The target is a DUF1902 domain-containing protein from Pelistega.

Target sequence: MFKYRVGLPFWRSLARMGITLSVMIEVLHDNEANVFVVTSPNLHGLIVEASDIKALLHEIHSSIDELLYEELSHQVNVNIKIAGVAYV

Starting nanobody, numbered sequentially along the chain: EVQLVESGGGLVQAGGSLRLSCAASGFTFKIINMTWYRQAPGKEREWVAAITRSGYTNYADSVKGRFTISRDNSKNTVYLQMNSLKPEDTAVYYCNVATLGPGGTRKSYWGQGTQVTVSS

In silico complex, binder last:
Amino acid sequence: MFKYRVGLPFWRSLARMGITLSVMIEVLHDNEANVFVVTSPNLHGLIVEASDIKALLHEIHSSIDELLYEELSHQVNVNIKIAGVAYV
Amino acid sequence: EVQLVESGGGLVQAGGSLRLSCAASGFTFKIINMTWYRQAPGKEREWVAAITRSGYTNYADSVKGRFTISRDNSKNTVYLQMNSLKPEDTAVYYCNVATLGPGGTRKSYWGQGTQVTVSS
């Protein structure tokens, strides 16, 4: 199964053709504030905050879908990969 | 009932500064993210900066180090301090607010935009 990373050349065209996009995420756990924060190095604009992992996963998917729809005006298939995890 | 009002736009010389505000009112669900976008004539809308409820920020590379986003949760207001402005920053700036409703339903709302013009 071929996946193409968001932000590489022609990624918008490939997505519109039905190619699954890859979105990398970085997860930060702020133990003092009791939140998880997610950003993406390749989907600029992604920033999600949630107090538990299950809510975080739902927010990540919802936020990615919204951002990509704003950009493509087209619903696309997305695969999420964790690029890193950090602790504060 | 739901209103987003941007203000603070205007004409400024290159190298100058502006501070944008967006006041949110009429929301019944918790506001989670507040975000600035911009759109120059003939171009696609571009994400600029975002801030979470707890104050975590992220910036587009083109504005990093020059723009600072902040928020006041007691007033449901987001700010964008824009320093070292360049003609390339000329655009209509839009406020976007996301809410988290029952069952984890995310919904976002857009303001009307405020014009920023940077002269050379």

All structures and binding outcomes here are computed predictions, and none has been measured.

The first candidate is Arg53Tyr, and its predicted binding is far weaker than that of the template, the best design so far. The binder's Arg53, in CDR2, only grazes the target's Glu49. With tyrosine there, the complex cannot be modelled reliably, and so slight an original contact does not explain the loss.

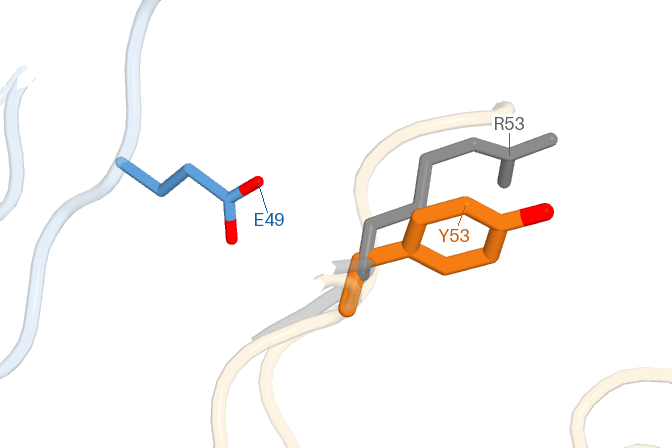
Arg53Tyr near the target's Glu49, with the old side chain in gray, the new one in orange and target residues in blue. Here and below, any dashes link polar atoms that lie close in one sampled model; only those that persist from model to model count as bonds in the text.

Swapping in Arg53Leu is predicted to leave the nanobody a weaker binder. Again no dependable placement emerges. Leucine, like tyrosine, replaces a charge with a largely nonpolar group, which may be unwelcome beside the target's Glu49.

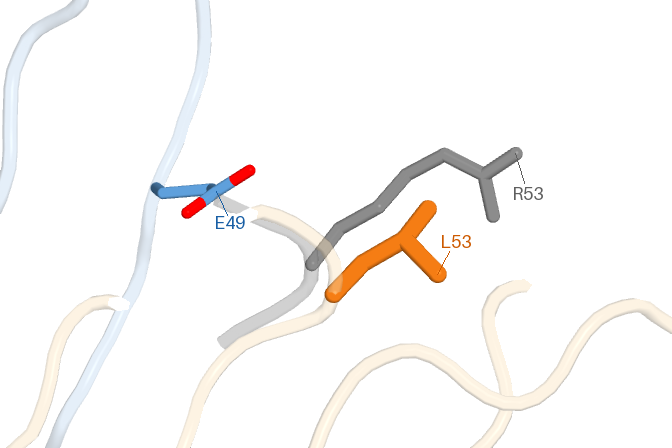
Arg53Leu beside the target's Glu49.

One would expect Arg53Asp to bind about as tightly as the template. The aspartate brings a like charge near the target's Glu49, while the binder's framework Glu44 gains a salt bridge to the target's Arg12. Position 53 seems to accept either charge better than a nonpolar group. The starting design remains the template.

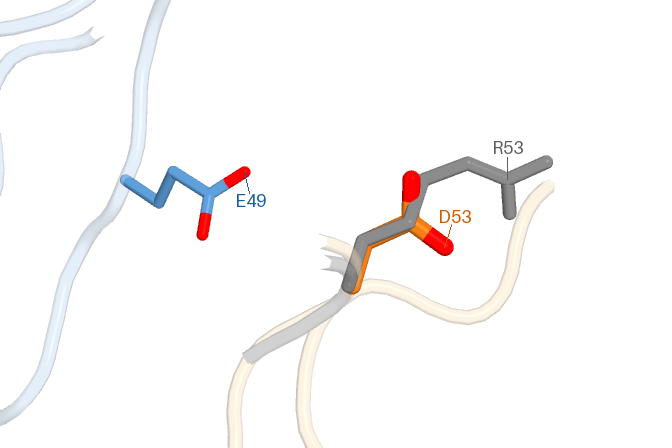
Arg53Asp and the target's Glu49.

Where Thr57Tyr/Arg106Gln is made, predicted affinity is roughly preserved. Binder position 57 only brushes the target's Ile47, before and after. In CDR3, Gln106 gives up arginine's salt bridges to the target's Glu59 and Glu66 but keeps the hydrogen bond to Ser63. New links from the binder's Glu44 to the target's Arg16, and from the binder's Asn58 to the target's His44 backbone, may compensate. The template is unchanged.

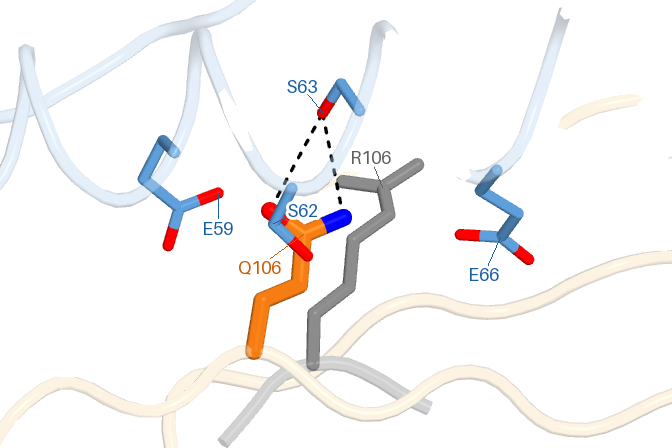
Arg106Gln with the target's Glu59, Ser62, Ser63 and Glu66.

For Tyr56Leu/Thr57Gly, predicted binding is far weaker than the template's. The binder's Tyr56 lies against the target's Leu28, Asp30 and Val37 and hydrogen-bonds to Asp30, whereas Thr57 hardly reaches the target. The candidate has no reliable bound structure. Leucine lacks both ring and hydroxyl, and glycine may loosen CDR2, but their effects cannot be separated.

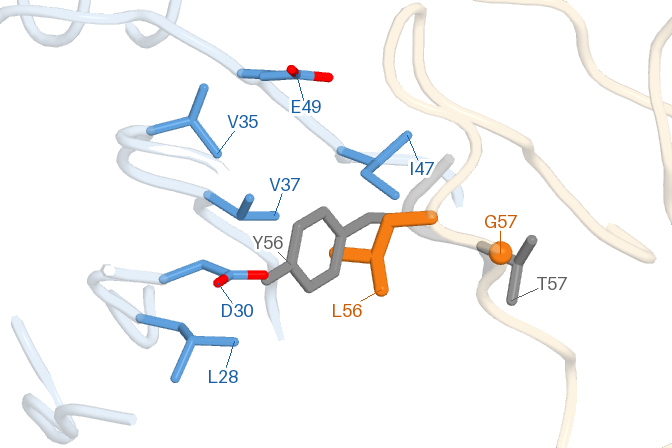
Tyr56Leu/Thr57Gly with target residues including Leu28, Asp30, Val37 and Ile47.

Introducing Gly55Tyr/Gly104Tyr is predicted to make a stronger binder. Position 55 has no consistent target contact as either residue. In CDR3, Gly104 only skims the target's Glu59, but Tyr104 rests against Lys54, Ala55 and His58 on a target helix. The binder's Trp110 also meets the target's Glu70, and the binder's Asn58 hydrogen-bonds to the target's Leu46 backbone. Surface buried by the Tyr104 ring is a plausible cause, though neither substitution is tested alone. Both enter the template.

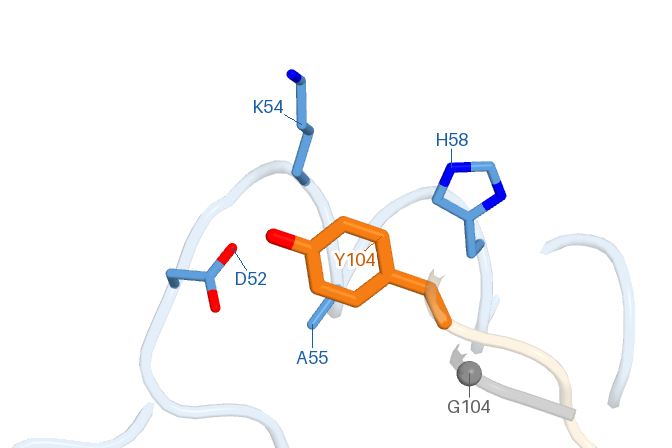
Gly104Tyr with the target's Asp52, Lys54, Ala55 and His58.

Leu100Arg would be expected to bind more tightly than the template. The CDR3 leucine simply leans on the target's Glu59. Arginine forms a salt bridge with it, touches the target's Ala55 and hydrogen-bonds to its Glu49 backbone, linking helix and strand. A long, positive side chain appears to suit this acidic spot, even though the binder's Asn58 loses its bond to the target's Leu46. Arg100 is carried forward.

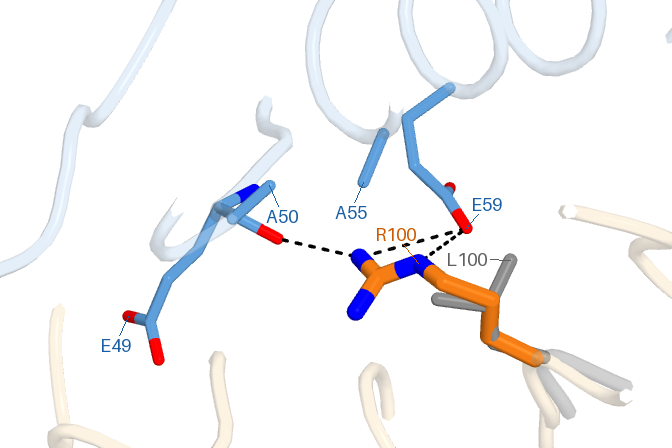
Leu100Arg among the target's Glu49, Ala50, Ala55 and Glu59.

With Thr52Asp, predicted affinity falls steeply. The binder's Thr52, in CDR2, sits against the target's Ile47 and Glu49 and hydrogen-bonds to Glu49. The aspartate candidate yields no trustworthy complex. It probably suffers from losing the threonine's hydroxyl and methyl groups, and from setting one carboxylate against another.

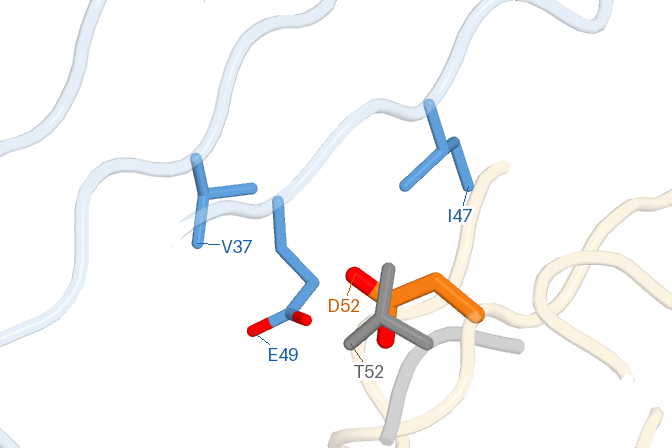
Thr52Asp near the target's Val37, Ile47 and Glu49.

Ser54Arg has predicted binding on par with the template's. The binder's Ser54 hydrogen-bonds to the target's Glu49 through both backbone and side chain. Arginine keeps the backbone bond, makes a salt bridge to Glu49 and reaches the target's Val35. However, the binder's Tyr56 trades the target's Leu28 for Val35, and Arg100 loses the target's Ala55 and Glu49 backbone. Gains and losses seem to cancel, and serine stays.

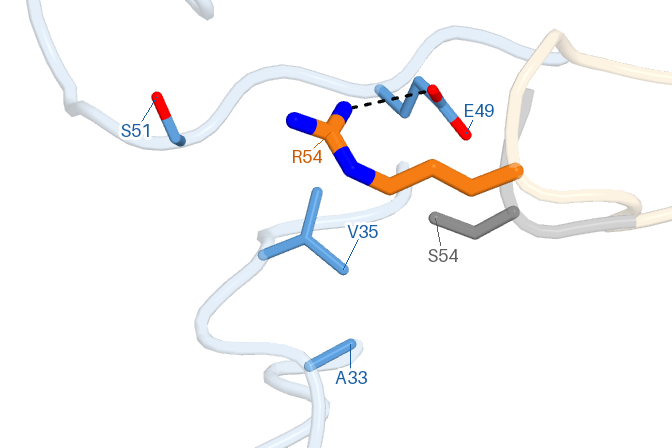
Ser54Arg with the target's Ala33, Val35, Glu49 and Ser51.

Substituting Ser108Asp should, by prediction, leave a weaker binder. The CDR3 serine hydrogen-bonds to the target's Glu66, whereas aspartate puts a negative charge next to it. The likely repulsion appears to outweigh a new hydrogen bond from the binder's Tyr104 to the target's Asp52.

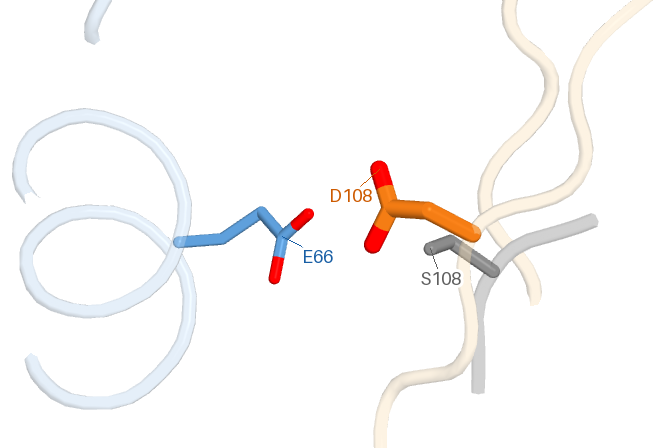
Ser108Asp beside the target's Glu66.

One would expect Ile32Arg/Arg100Glu to bind roughly as well as the template. The binder's Ile32, in CDR1, only grazes the target's Glu59, while Arg100 is salt-bridged to it. Neither replacement holds a lasting contact. The nanobody shifts, and Tyr104 leaves its helical patch. Meanwhile the binder's Glu44 and Arg53 form salt bridges to the target's Arg12 and Glu49, respectively, and the binder's Ala50 meets the target's Ile47. This different arrangement may make up for losing Arg100. The template stands.

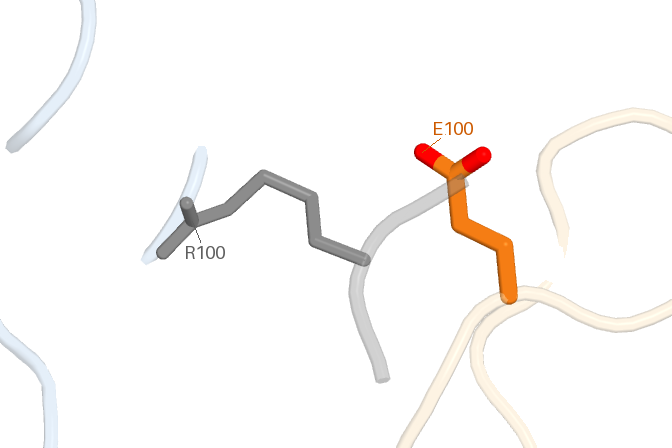
Arg100Glu, with the old binder laid onto the new pose and no target residue close enough to draw.

Under Asn58Asp/Arg100Ile, predicted affinity slips. In CDR2, Asn58 hydrogen-bonds to the target's His44 backbone and lies against its Ile47, but aspartate keeps only a faint touch on Ile47. The binder's Ile100 still contacts the target's Glu59, without the salt bridge or the bond to the Glu49 backbone. Both positions lose polar interactions, so either could contribute.

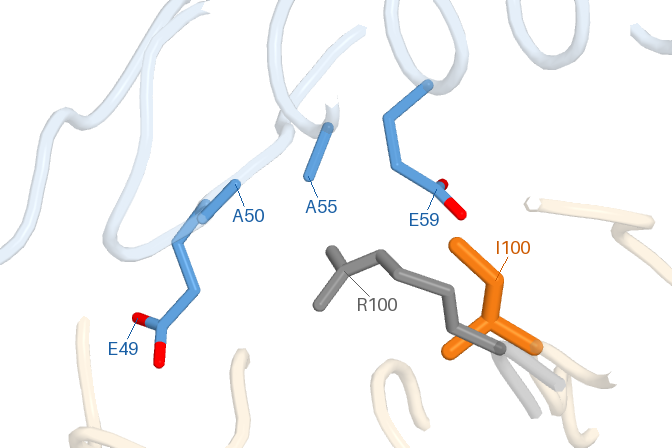
Arg100Ile with the target's Glu49, Ala50, Ala55 and Glu59.

For Asn33Ile/Asn58Asp, predicted binding is stronger than the template's. In CDR1, Asn33 hydrogen-bonds to the target's Ile47 backbone, whereas isoleucine nestles against the target's Ile47 and Val48. Asp58 again loses the His44 bond and only skims the target's Thr39 and Ile47. The binder's Ala50 now meets Ile47, and Arg100 moves from the target's Ala55 to the target's Ala50. Hydrophobic contact with this strand is the likeliest gain, though Ile33 is not isolated. Both substitutions join the template, and the tolerance of Asp58 here suggests that Arg100Ile caused the preceding loss.

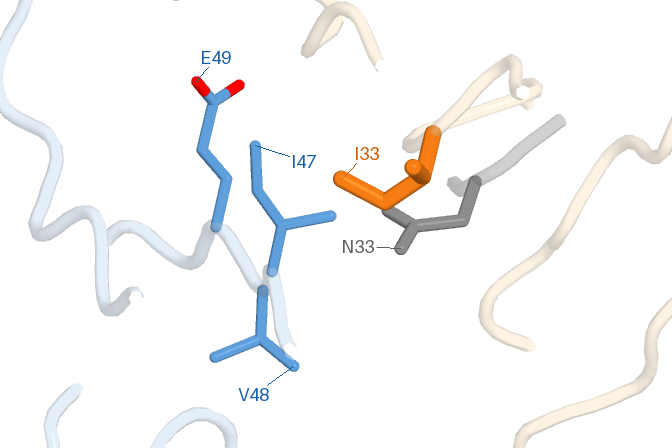
Asn33Ile with the target's Ile47, Val48 and Glu49.

Swapping in Ile33Asn/Arg100Asn is predicted to give a much weaker binder. Asn33 recovers its bond to the target's Ile47 backbone, but the nonpolar contacts of the binder's Ile33 and Ala50 with that strand disappear. The shorter, neutral Asn100 hydrogen-bonds to the target's Glu59, with no salt bridge and no link to Glu49. The drop may reflect both changes.

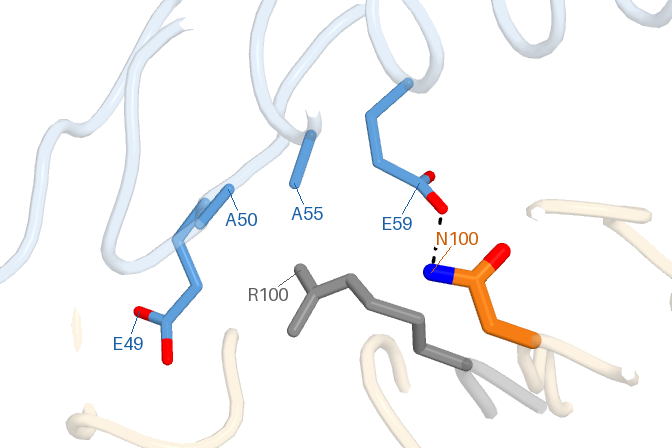
Arg100Asn with the target's Glu49, Ala50, Ala55 and Glu59.

Tyr56Lys would be expected to bind more weakly than the template. The lysine abandons the target's Leu28, Asp30 and Val37 for a salt bridge to Glu26 and contact with Thr39. The nanobody shifts, bringing its Lys30 against the target's Glu32 and Ala33 and its Ile32 against Val35. It loses its Arg45 salt bridge to the target's Glu70 and its Ala50 contact with the target's Ile47. As with Leu56, the missing ring and hydroxyl may be what matters.

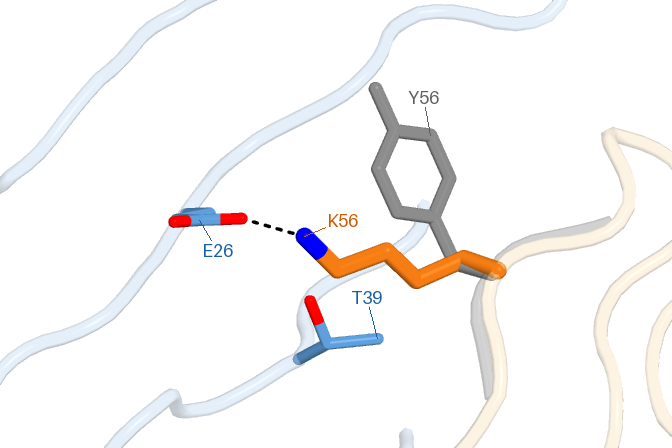
Tyr56Lys with the target's Glu26 and Thr39, the old binder laid onto the new pose.

Where Thr52Asn/Arg106Tyr is made, predicted affinity drops sharply. In the template, the binder's Thr52 engages the target's Ile47 and Glu49, and Arg106 forms a salt bridge to the target's Glu66. No credible complex emerges for the candidate. Since Asp52 also fares badly and Gln106 is tolerated in an earlier pair, losing threonine is a reasonable suspect, although a bulky Tyr106 could contribute.

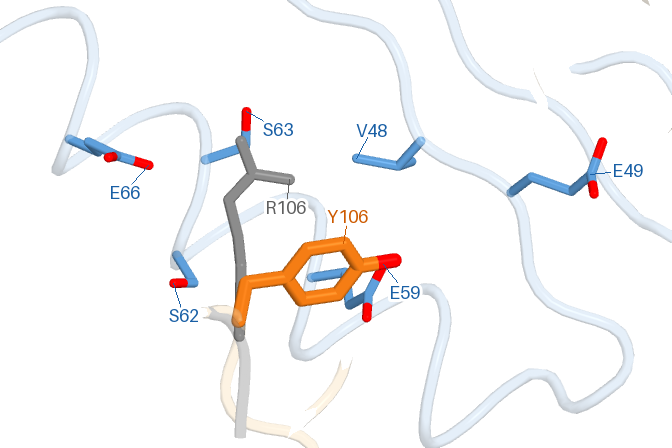
Arg106Tyr near the target's Glu59, Ser62, Ser63 and Glu66, with the variant laid onto the earlier design's pose.

The best design overall carries Asn33Ile/Gly55Tyr/Asn58Asp/Leu100Arg/Gly104Tyr. It is predicted to bind far better than the starting nanobody, with moderate confidence in the modelled interface.

Final sequence: EVQLVESGGGLVQAGGSLRLSCAASGFTFKIIIMTWYRQAPGKEREWVAAITRSYYTDYADSVKGRFTISRDNSKNTVYLQMNSLKPEDTAVYYCNVATRGPGYTRKSYWGQGTQVTVSS

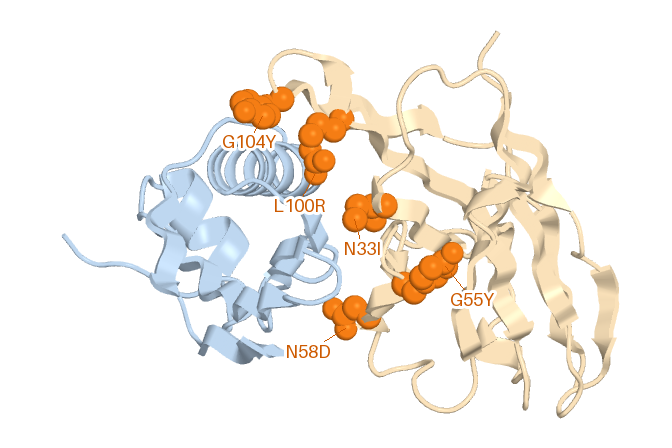
The final complex, with the target in pale blue, the binder in pale orange and side chains that differ from the start as orange spheres.

The predictions favor a binder that covers the target's Ile47 to Glu49 strand and the adjoining acidic helix. Along the strand, they favor hydrophobic Ile33 against the target's Ile47 and Val48, Thr52 hydrogen-bonded to Glu49, and serine or arginine at binder position 54 to engage that same glutamate. The binder's Tyr56 supplies a ring and hydroxyl for the target's Leu28, Asp30 and Val37, while framework Trp47, never varied, covers the target's His44 and Gly45.

Along the helix, they favor long, positive Arg100 at the target's Glu59, aromatic Tyr104 over Lys54, Ala55 and His58, and neutral, hydrogen-bonding Ser108 at Glu66. The binder's Arg106 and Arg45 add salt bridges to the target's Glu66 and Glu70, though the charge at 106 appears dispensable. The support for Ile33 and Tyr104 comes from paired substitutions.

The predictions disfavor aspartate at binder positions 52 and 108, where it would face target glutamates, leucine or tyrosine at 53, and replacing Thr52 or Tyr56. Exchanging Arg100 for a shorter, neutral residue also looks unfavorable, and a new salt bridge is no assurance of stronger predicted binding when it displaces existing contacts.